# Tuning a nanobody against a KTSC domain-containing protein

The starting design is a 126-residue nanobody modelled with its CDR3 lying across a strand and a helix of the target, a KTSC domain-containing protein from the Bacteroidota/Chlorobiota group.

Target sequence: MSKEVDSYKLGNIQVIISETDDPNKFNVDCNDGTYHSEFTVRKYEYENYKRHMNQKIKNGYKAQYEEESGDSDNA

Starting nanobody: QVQLVESGGGLVQPGGSLRLSCAASGSISPNNVRGWYRQAPGKQRELVAHIFSDGTARYADSVKGRFTISRDNAKNTVYLQMNSLKPEDTAVYYCNEPPVKERLGMLFYSTRLSSWGQGTQVTVSS

Structure prediction before any mutation:
């Protein structure tokens, strides 16, 4: 496991921030029980613009559910 | 739909190496993540490593530095090179490829993986 730096919830979304091999980046692991999303952010962005990062996460999940609802007659 | 076949497992001594192969056939999603998972007796299946179609790779901490995931696009095959093997790496190794969707610069995939092959056994023992 990567070393955990922070852990918190955005509504149903569990967010885990962890170190990476790049000293200037964190890994962001998002999981709401149905969808997993993973991306990296620069440390200064996490430290200084965390509110914007969190809003992006919420908007991404909202977009995922809206597209899934519109397209999900599933195979 | 994609069909995946795992191979390359075997019995190896501690410190040894193996290379697992995950060959795909059928319809392959243009955006995909293919991963190796493992399940030891009495334990839940866990992610070992995955690689996205753009070549980005991630590893579980327990294997970082020892295992390398790679992709051969010509053969539609993903490999797991396992070096410095330890007894705790003993497990059945499975390959899986959930589809990935991009939303606002984020990549999403389902946490519910339900279609598993038979896997390939890796046994690390002296």
């Amino acid at each position: 496991m990567s070393k955990e730096v922070d852990s918190y919830k955005l509504g149903n979304i569990q967010v885990i921030i962890s170190e990476t091999d790049d000293p200037n980046k964190f890994n962001v692991d998002c999981n709401d029980g149905t969808y997993h999303s993973e991306f990296t952010v620069r440390k200064y962005e996490y430290e200084n613009y965390k509110r914007h990062m969190n809003q992006k996460i919420k908007n991404g999940y909202k977009a995922q559910y809206e597209e899934e609802s519109g397209d999900s007659d599933n195979a | 739909q994609v069909q995946l076949v795992e191979s390359g497992g075997g019995l190896v001594q501690p410190g040894g190496s193996l290379r697992l192969s995950c060959a795909a056939s059928g319809s392959i999603s243009p955006n995909n993540v293919r991963g190796w998972y493992r399940q030891a007796p009495g334990k839940q299946r866990e992610l070992v490593a995955h690689i996205f179609s753009d070549g980005t790779a991630r590893y579980a901490d327990s294997v970082k530095g020892r295992f390398t995931i790679s992709r051969d696009n010509a053969k539609n095959t993903v490999y797991l090179q396992m070096n410095s093997l330890k007894p705790e790496d003993t497990a059945v190794y499975y390959c899986n490829e959930p589809p990935v969707k991009e939303r606002l610069g984020m990549l999403f995939y389902s946490t519910r993986l339900s279609s598993w092959g038979q896997g390939t056994q890796v046994t690390v023992s002296s």

Numbering is sequential along each chain, without an antibody scheme. Binder residues 107, 109 and 111 hydrogen bond to the target's loop and strand from Gly33 to Ser37. The binder's Met106 and Phe108 sit between strand and helix, Arg103 and Leu104 rest on the helix, and Arg58 in CDR2 forms a salt bridge with target Glu38.

All structures and outcomes here are computed predictions, so real binding may differ.

## Lys101Ser

The short version for Lys101Ser: likely no change in binding. In CDR3, the lysine only grazes Gln64 on the target helix, whereas serine hydrogen bonds to it. Meanwhile, binder Met106 loses contact with target Lys56, which may offset the gain. The parent sequence, meaning the best design so far, remains the starting one.

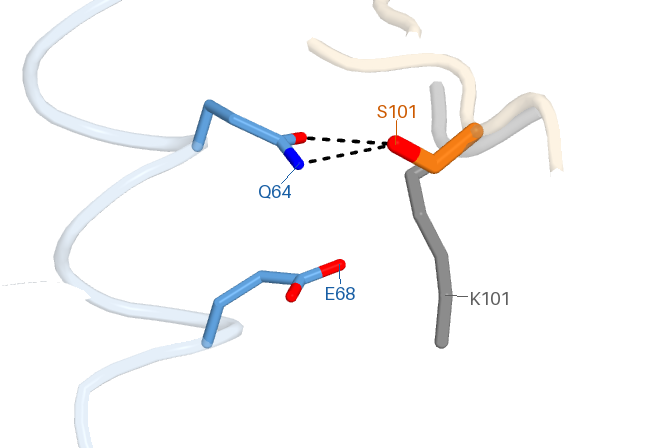
Lys101Ser beside target Gln64 and Glu68, with the old side chain in gray, the new one in orange and target residues in blue. These views use one predicted model apiece and draw its polar contacts as dashes; some don't hold up in repeat predictions, and the text doesn't count them.

## Met106Phe

Status of Met106Phe: predicted affinity diminished versus the parent sequence. Methionine nestles against Phe39 on the target strand and Lys56 and Ile57 on the helix. The mutant has no reliable modelled pose, but a rigid ring plausibly fits this space less well than a flexible chain. Met106 stays.

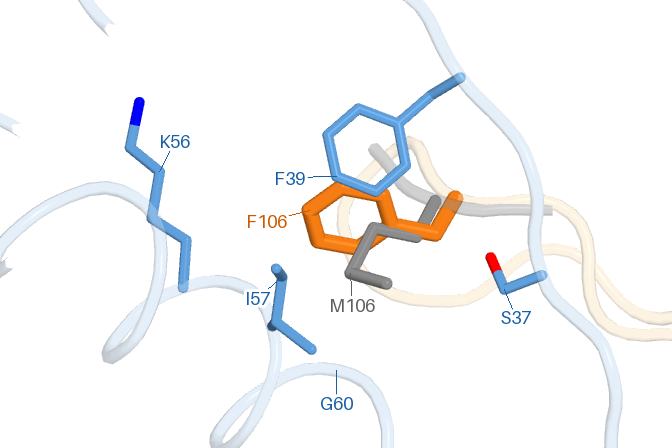
Met106Phe among target Ser37, Phe39, Lys56, Ile57 and Gly60.

## Phe108Leu

With Phe108Leu in place, the binder is predicted to match the parent sequence. Phenylalanine touches target Ser37, Gly60, Tyr61 and Gln64, while leucine settles against Tyr35 and Tyr61. Binder Met106 trades target Phe39 and Lys56 for Tyr61, and binder Ser110 picks up target Tyr35. The loop seems able to repack around a smaller hydrophobic residue, though the replacement is not kept.

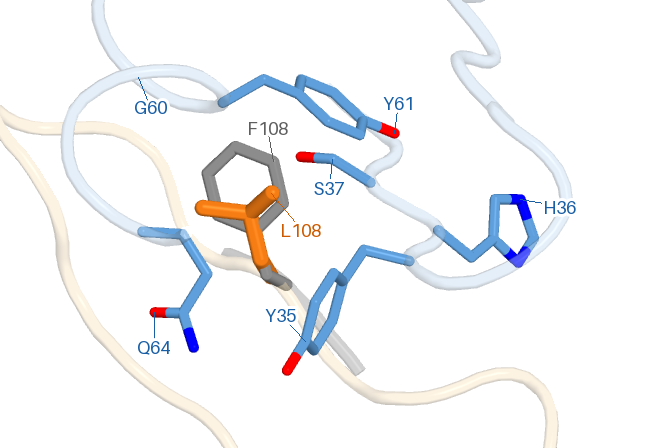
Phe108Leu with surrounding target residues, including Tyr35, Ser37, Gly60 and Tyr61.

## Leu104Pro

With Leu104Pro, the binder is expected to bind the target far less avidly. Leucine lies against Asn59 and Ala63 on the target helix, and the mutant cannot be placed with confidence. Proline restricts the backbone and removes an amide hydrogen, so it may distort this part of CDR3. Leucine stays.

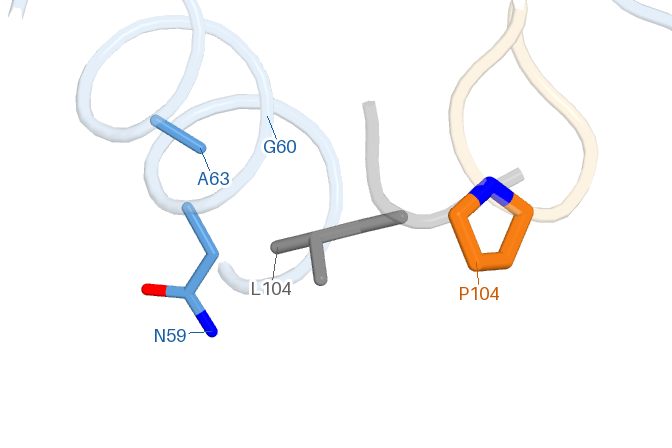
Leu104Pro next to target Asn59, Gly60 and Ala63.

## Thr111Phe

The short version for Thr111Phe: likely worse binding. This CDR3 threonine hydrogen bonds to the backbone of target Gly33 and Thr34, pairs its own backbone with Thr34, and fits against Thr34, Tyr35 and His36. The mutant yields no dependable pose and is dropped. A bulky ring may be hard to accommodate so near the target's main chain.

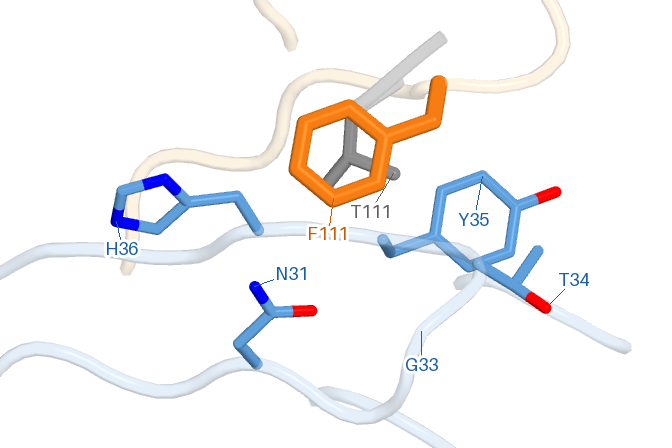
Thr111Phe beside target Asn31 and Gly33 through His36.

## Thr111Arg

Status of Thr111Arg: computed affinity falls below that of the parent sequence. Threonine's close fit along target Gly33 to His36 again gives way to an uncertain pose. Arginine and phenylalanine differ chemically but are both large, which suggests size as the shared problem. Thr111 stays.

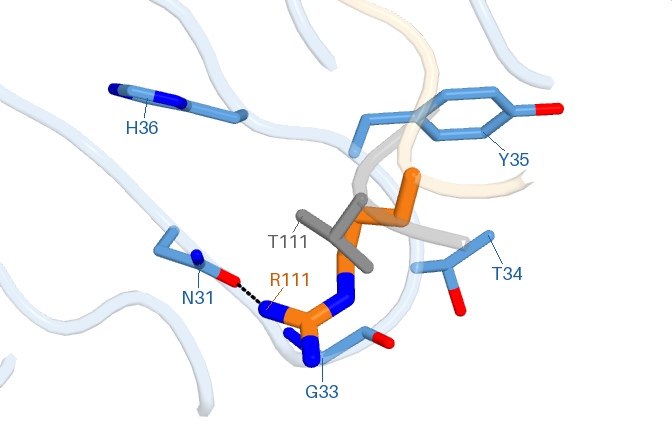
Thr111Arg beside target Asn31 and Gly33 through His36.

## Arg58Lys and Leu104Phe

With Arg58Lys and Leu104Phe in place, the modelled binder appears to match the parent sequence. Lysine preserves the positive charge in CDR2 and the salt bridge to target Glu38, and also leans against that residue. On the target helix, the new phenylalanine keeps Asn59 and exchanges Ala63 for Lys56 and Gly60. Binder Arg103 gains a salt bridge to target Glu67. The pair is tolerated, its separate effects are unknown, and neither replacement is carried forward.

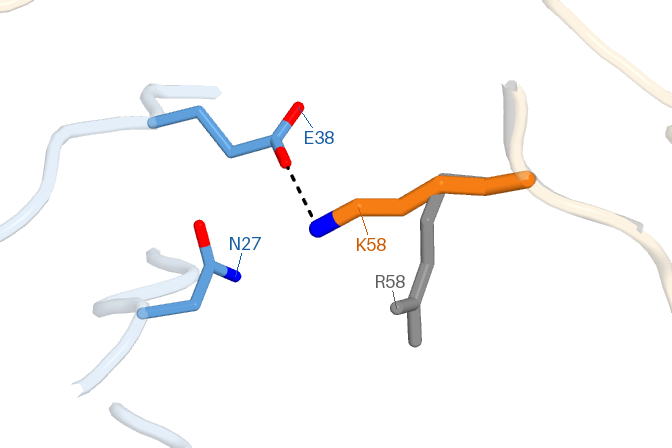
Arg58Lys near target Asn27 and Glu38, with the old binder laid onto the new pose.

## Met106Trp

With Met106Trp, the prediction is for far less avid binding. Methionine's fit against target Phe39, Lys56 and Ile57 is replaced by no trustworthy arrangement. Tryptophan is larger than phenylalanine and fares worse here, supporting the inference that room between strand and helix is limited. The mutant is dropped.

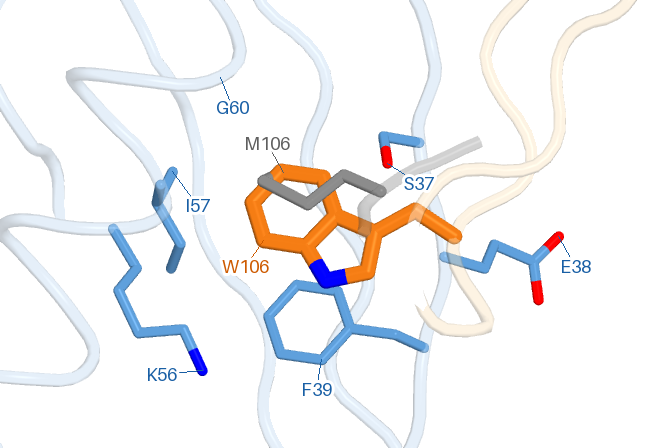
Met106Trp with nearby target residues, including Phe39, Lys56, Ile57 and Gly60.

## Tyr109Thr

The short version for Tyr109Thr: likely no change in binding. Tyrosine rests on His36 of the target strand and hydrogen bonds to it, in addition to a bond between their backbones. Threonine retains only the backbone bond. That suggests main-chain pairing matters more here than the tyrosine's own contacts. The parent sequence is unchanged.

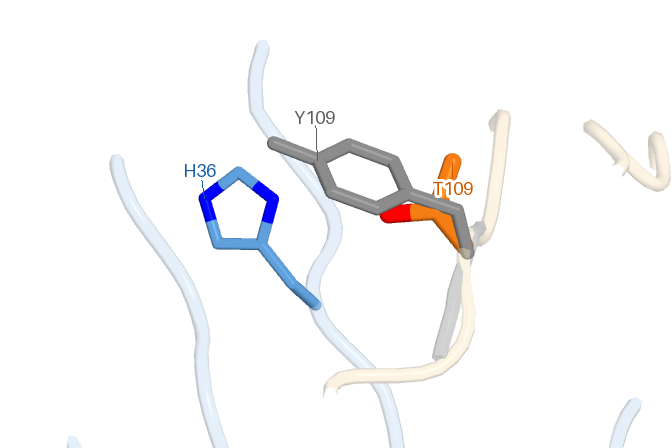
Tyr109Thr opposite target His36.

## Tyr109Trp

Status of Tyr109Trp: predicted affinity improved over the parent sequence. Tryptophan gives up tyrosine's additional hydrogen bond to target His36 but keeps the backbone pairing and the packing, and now reaches target Glu38 too. Residues two apart on a strand point the same way, so the broader indole can probably cover both. Trp109 joins the parent sequence.

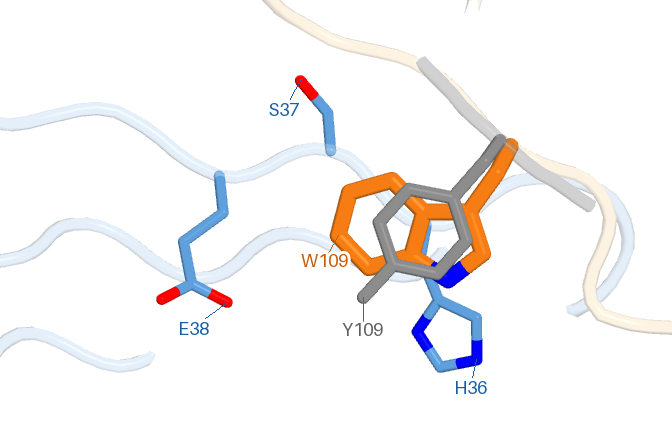
Tyr109Trp alongside target His36, Ser37 and Glu38.

## Arg103Val

With Arg103Val in place, the binder is predicted to perform like the parent sequence. Arginine stretches along Ala63, Gln64 and Glu67 of the target helix and hydrogen bonds to Gln64, while valine touches only Ala63. The extra contacts may barely repay the cost of ordering a long, well-solvated side chain. Arg103 stays.

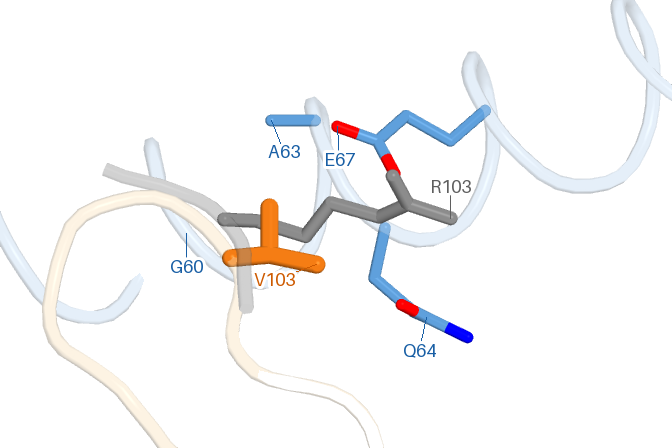
Arg103Val near target Gly60, Ala63, Gln64 and Glu67.

## Lys101Ser alongside Trp109

With Lys101Ser, the binder may well bind the target more avidly, according to the prediction. Serine again turns a glancing contact with target Gln64 into a hydrogen bond. Elsewhere, target Glu38 loses both a backbone bond to binder Leu107 and its contact with binder Trp109. These contacts do not explain why a previously neutral replacement now helps. The parent sequence now carries Ser101 and Trp109.

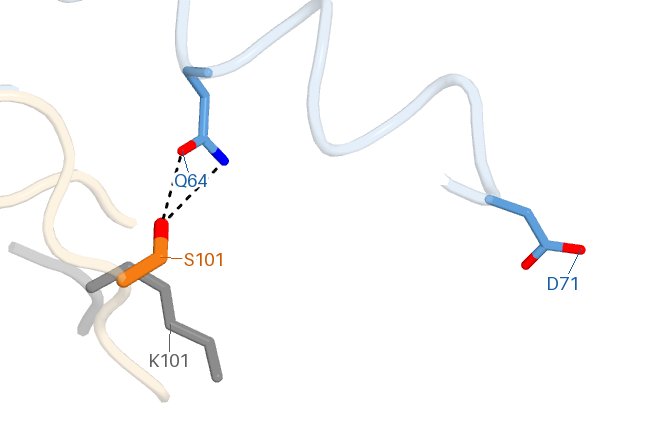
Lys101Ser with target Gln64 and Asp71.

## Pro30Ser and Leu107Lys

The short version for Pro30Ser with Leu107Lys: likely worse binding. Position 30 in CDR1 makes no lasting target contact with either residue, and position 107 in CDR3 keeps its backbone hydrogen bond to target Ser37. The contacts therefore offer no explanation, and the loss cannot be assigned to either replacement. The pair is dropped.

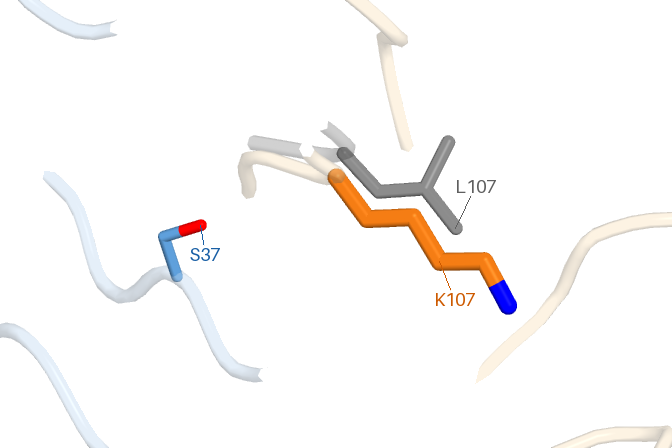
Leu107Lys beside target Ser37.

## Leu113Lys

Status of Leu113Lys: predicted affinity sharply diminished versus the parent sequence. This CDR3 leucine has no persistent target contact, whereas lysine hydrogen bonds to target Tyr35 and forms a salt bridge with Glu68. Binder Ser110 also gains contacts with target Thr34 and Tyr35, and binder Trp109 regains target Glu38.

However, binder Thr111 loses its hold on target Gly33 and its backbone pairing with Thr34. One reading is that the lysine, when it engages the target, pulls this end of CDR3 out of position, at a cost the new polar contacts cannot cover. Leu113 stays.

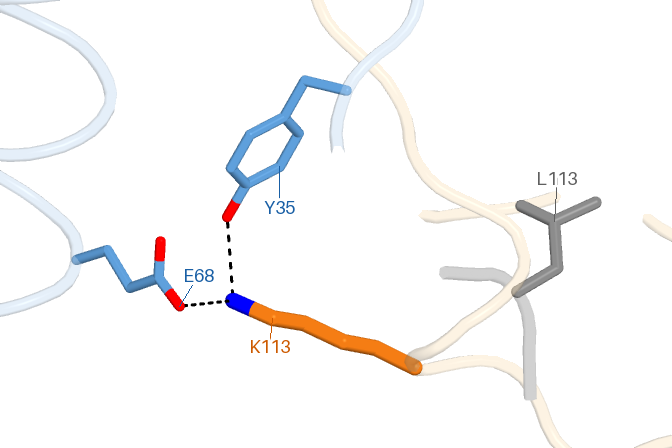
Leu113Lys with target Tyr35 and Glu68, the old binder laid onto the new pose.

## Pro98Ala and Leu107Lys

With Pro98Ala and Leu107Lys in place, the binder is predicted to outbind the parent sequence. Neither proline nor alanine at 98, early in CDR3, holds a target contact. Lys107 keeps leucine's backbone bond to target Ser37 and adds main-chain pairing with Glu38. Binder Met106 gains target Tyr61 and binder Trp109 regains Glu38, while binder Ser101 and Leu104 let go of target Gln64 and Ala63, respectively.

Removing proline may let the loop settle along the strand. Still, neither replacement is tested alone, and Leu107Lys also appears in a losing pair, so the credit belongs to the combination. Both enter the parent sequence.

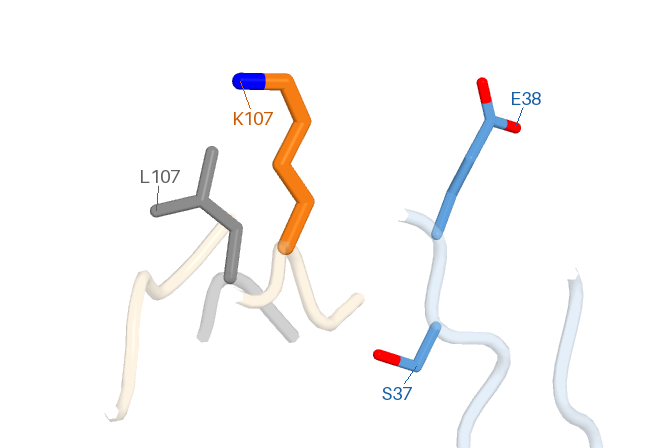
Leu107Lys alongside target Ser37 and Glu38.

## Leu113Lys alongside Ala98 and Lys107

With Leu113Lys, this binder is expected to bind the target much as before. Here the lysine, like the leucine, makes no sustained target contact, and binder Thr111 keeps its bonds. This fits the idea that the earlier penalty comes from a rearranged loop and depends on the surrounding sequence. The replacement is not kept.

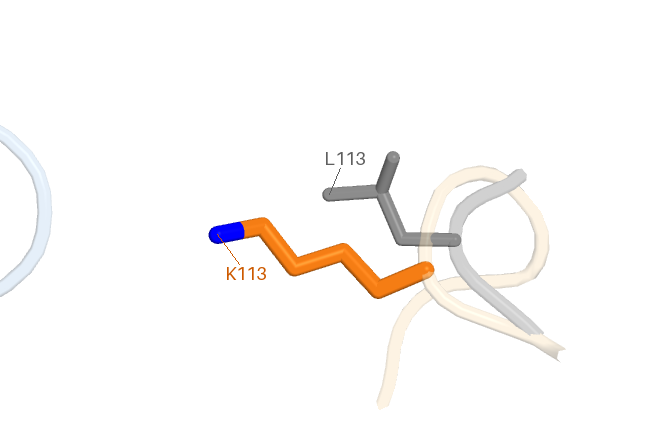
Leu113Lys, with no target residue close enough to be drawn.

## Thr111Leu

The short version for Thr111Leu: likely no change in binding. Leucine loses threonine's hydrogen bonds to target Gly33 and Thr34 and touches only His36, while binder Leu104 gains target Gly60. Those bonds thus seem dispensable in this parent sequence. Leucine may fit because it is smaller than phenylalanine or arginine, although the changed background clouds that comparison. Thr111 stays.

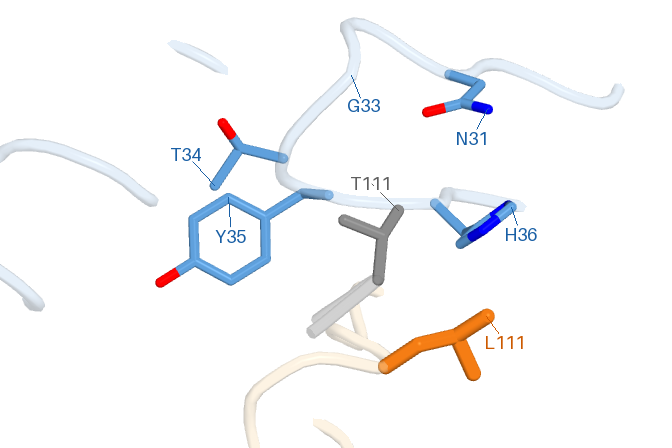
Thr111Leu beside target Asn31 and Gly33 through His36.

## The best design: Pro98Ala, Lys101Ser, Leu107Lys and Tyr109Trp

Final nanobody: QVQLVESGGGLVQPGGSLRLSCAASGSISPNNVRGWYRQAPGKQRELVAHIFSDGTARYADSVKGRFTISRDNAKNTVYLQMNSLKPEDTAVYYCNEAPVSERLGMKFWSTRLSSWGQGTQVTVSS

This design is predicted to bind far better than the start, with a confidently modelled interface. CDR3 still spans strand and helix. In CDR2, His50 hydrogen bonds to target Glu38 and Phe52 rests against it, while Arg58 now pairs with target Asp29. Framework Lys64 touches target Met1.

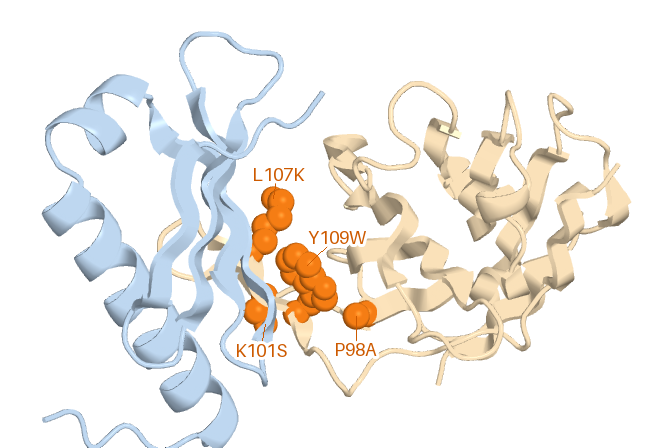
The final complex, with the target in pale blue, the binder in pale orange and side chains that differ from the start as orange spheres.

## What this target wants from a binder

The predictions favor a CDR3 whose backbone pairs with the target from Thr34 to Glu38, through binder positions 107, 109 and 111. Tryptophan does best of the residues tried at 109, where it covers target His36 through Glu38. Between strand and helix, the predictions favor flexible methionine at binder position 106 and accept either phenylalanine or leucine as the hydrophobic residue at 108.

On the helix side, the binder tolerates valine at 103 and, alongside Lys58, phenylalanine at 104. Serine at 101 is favored once Trp109 is present, and Ala98 with Lys107 is favored as a pair.

The predictions argue against aromatic rings at binder position 106, proline at 104, and phenylalanine or arginine at 111, where threonine or, in the final background, leucine serves. They also disfavor Ser30 combined with Lys107. Lysine at 113 is neutral at best, and its salt bridge is no bargain when it comes with a loop shifted against the target's backbone.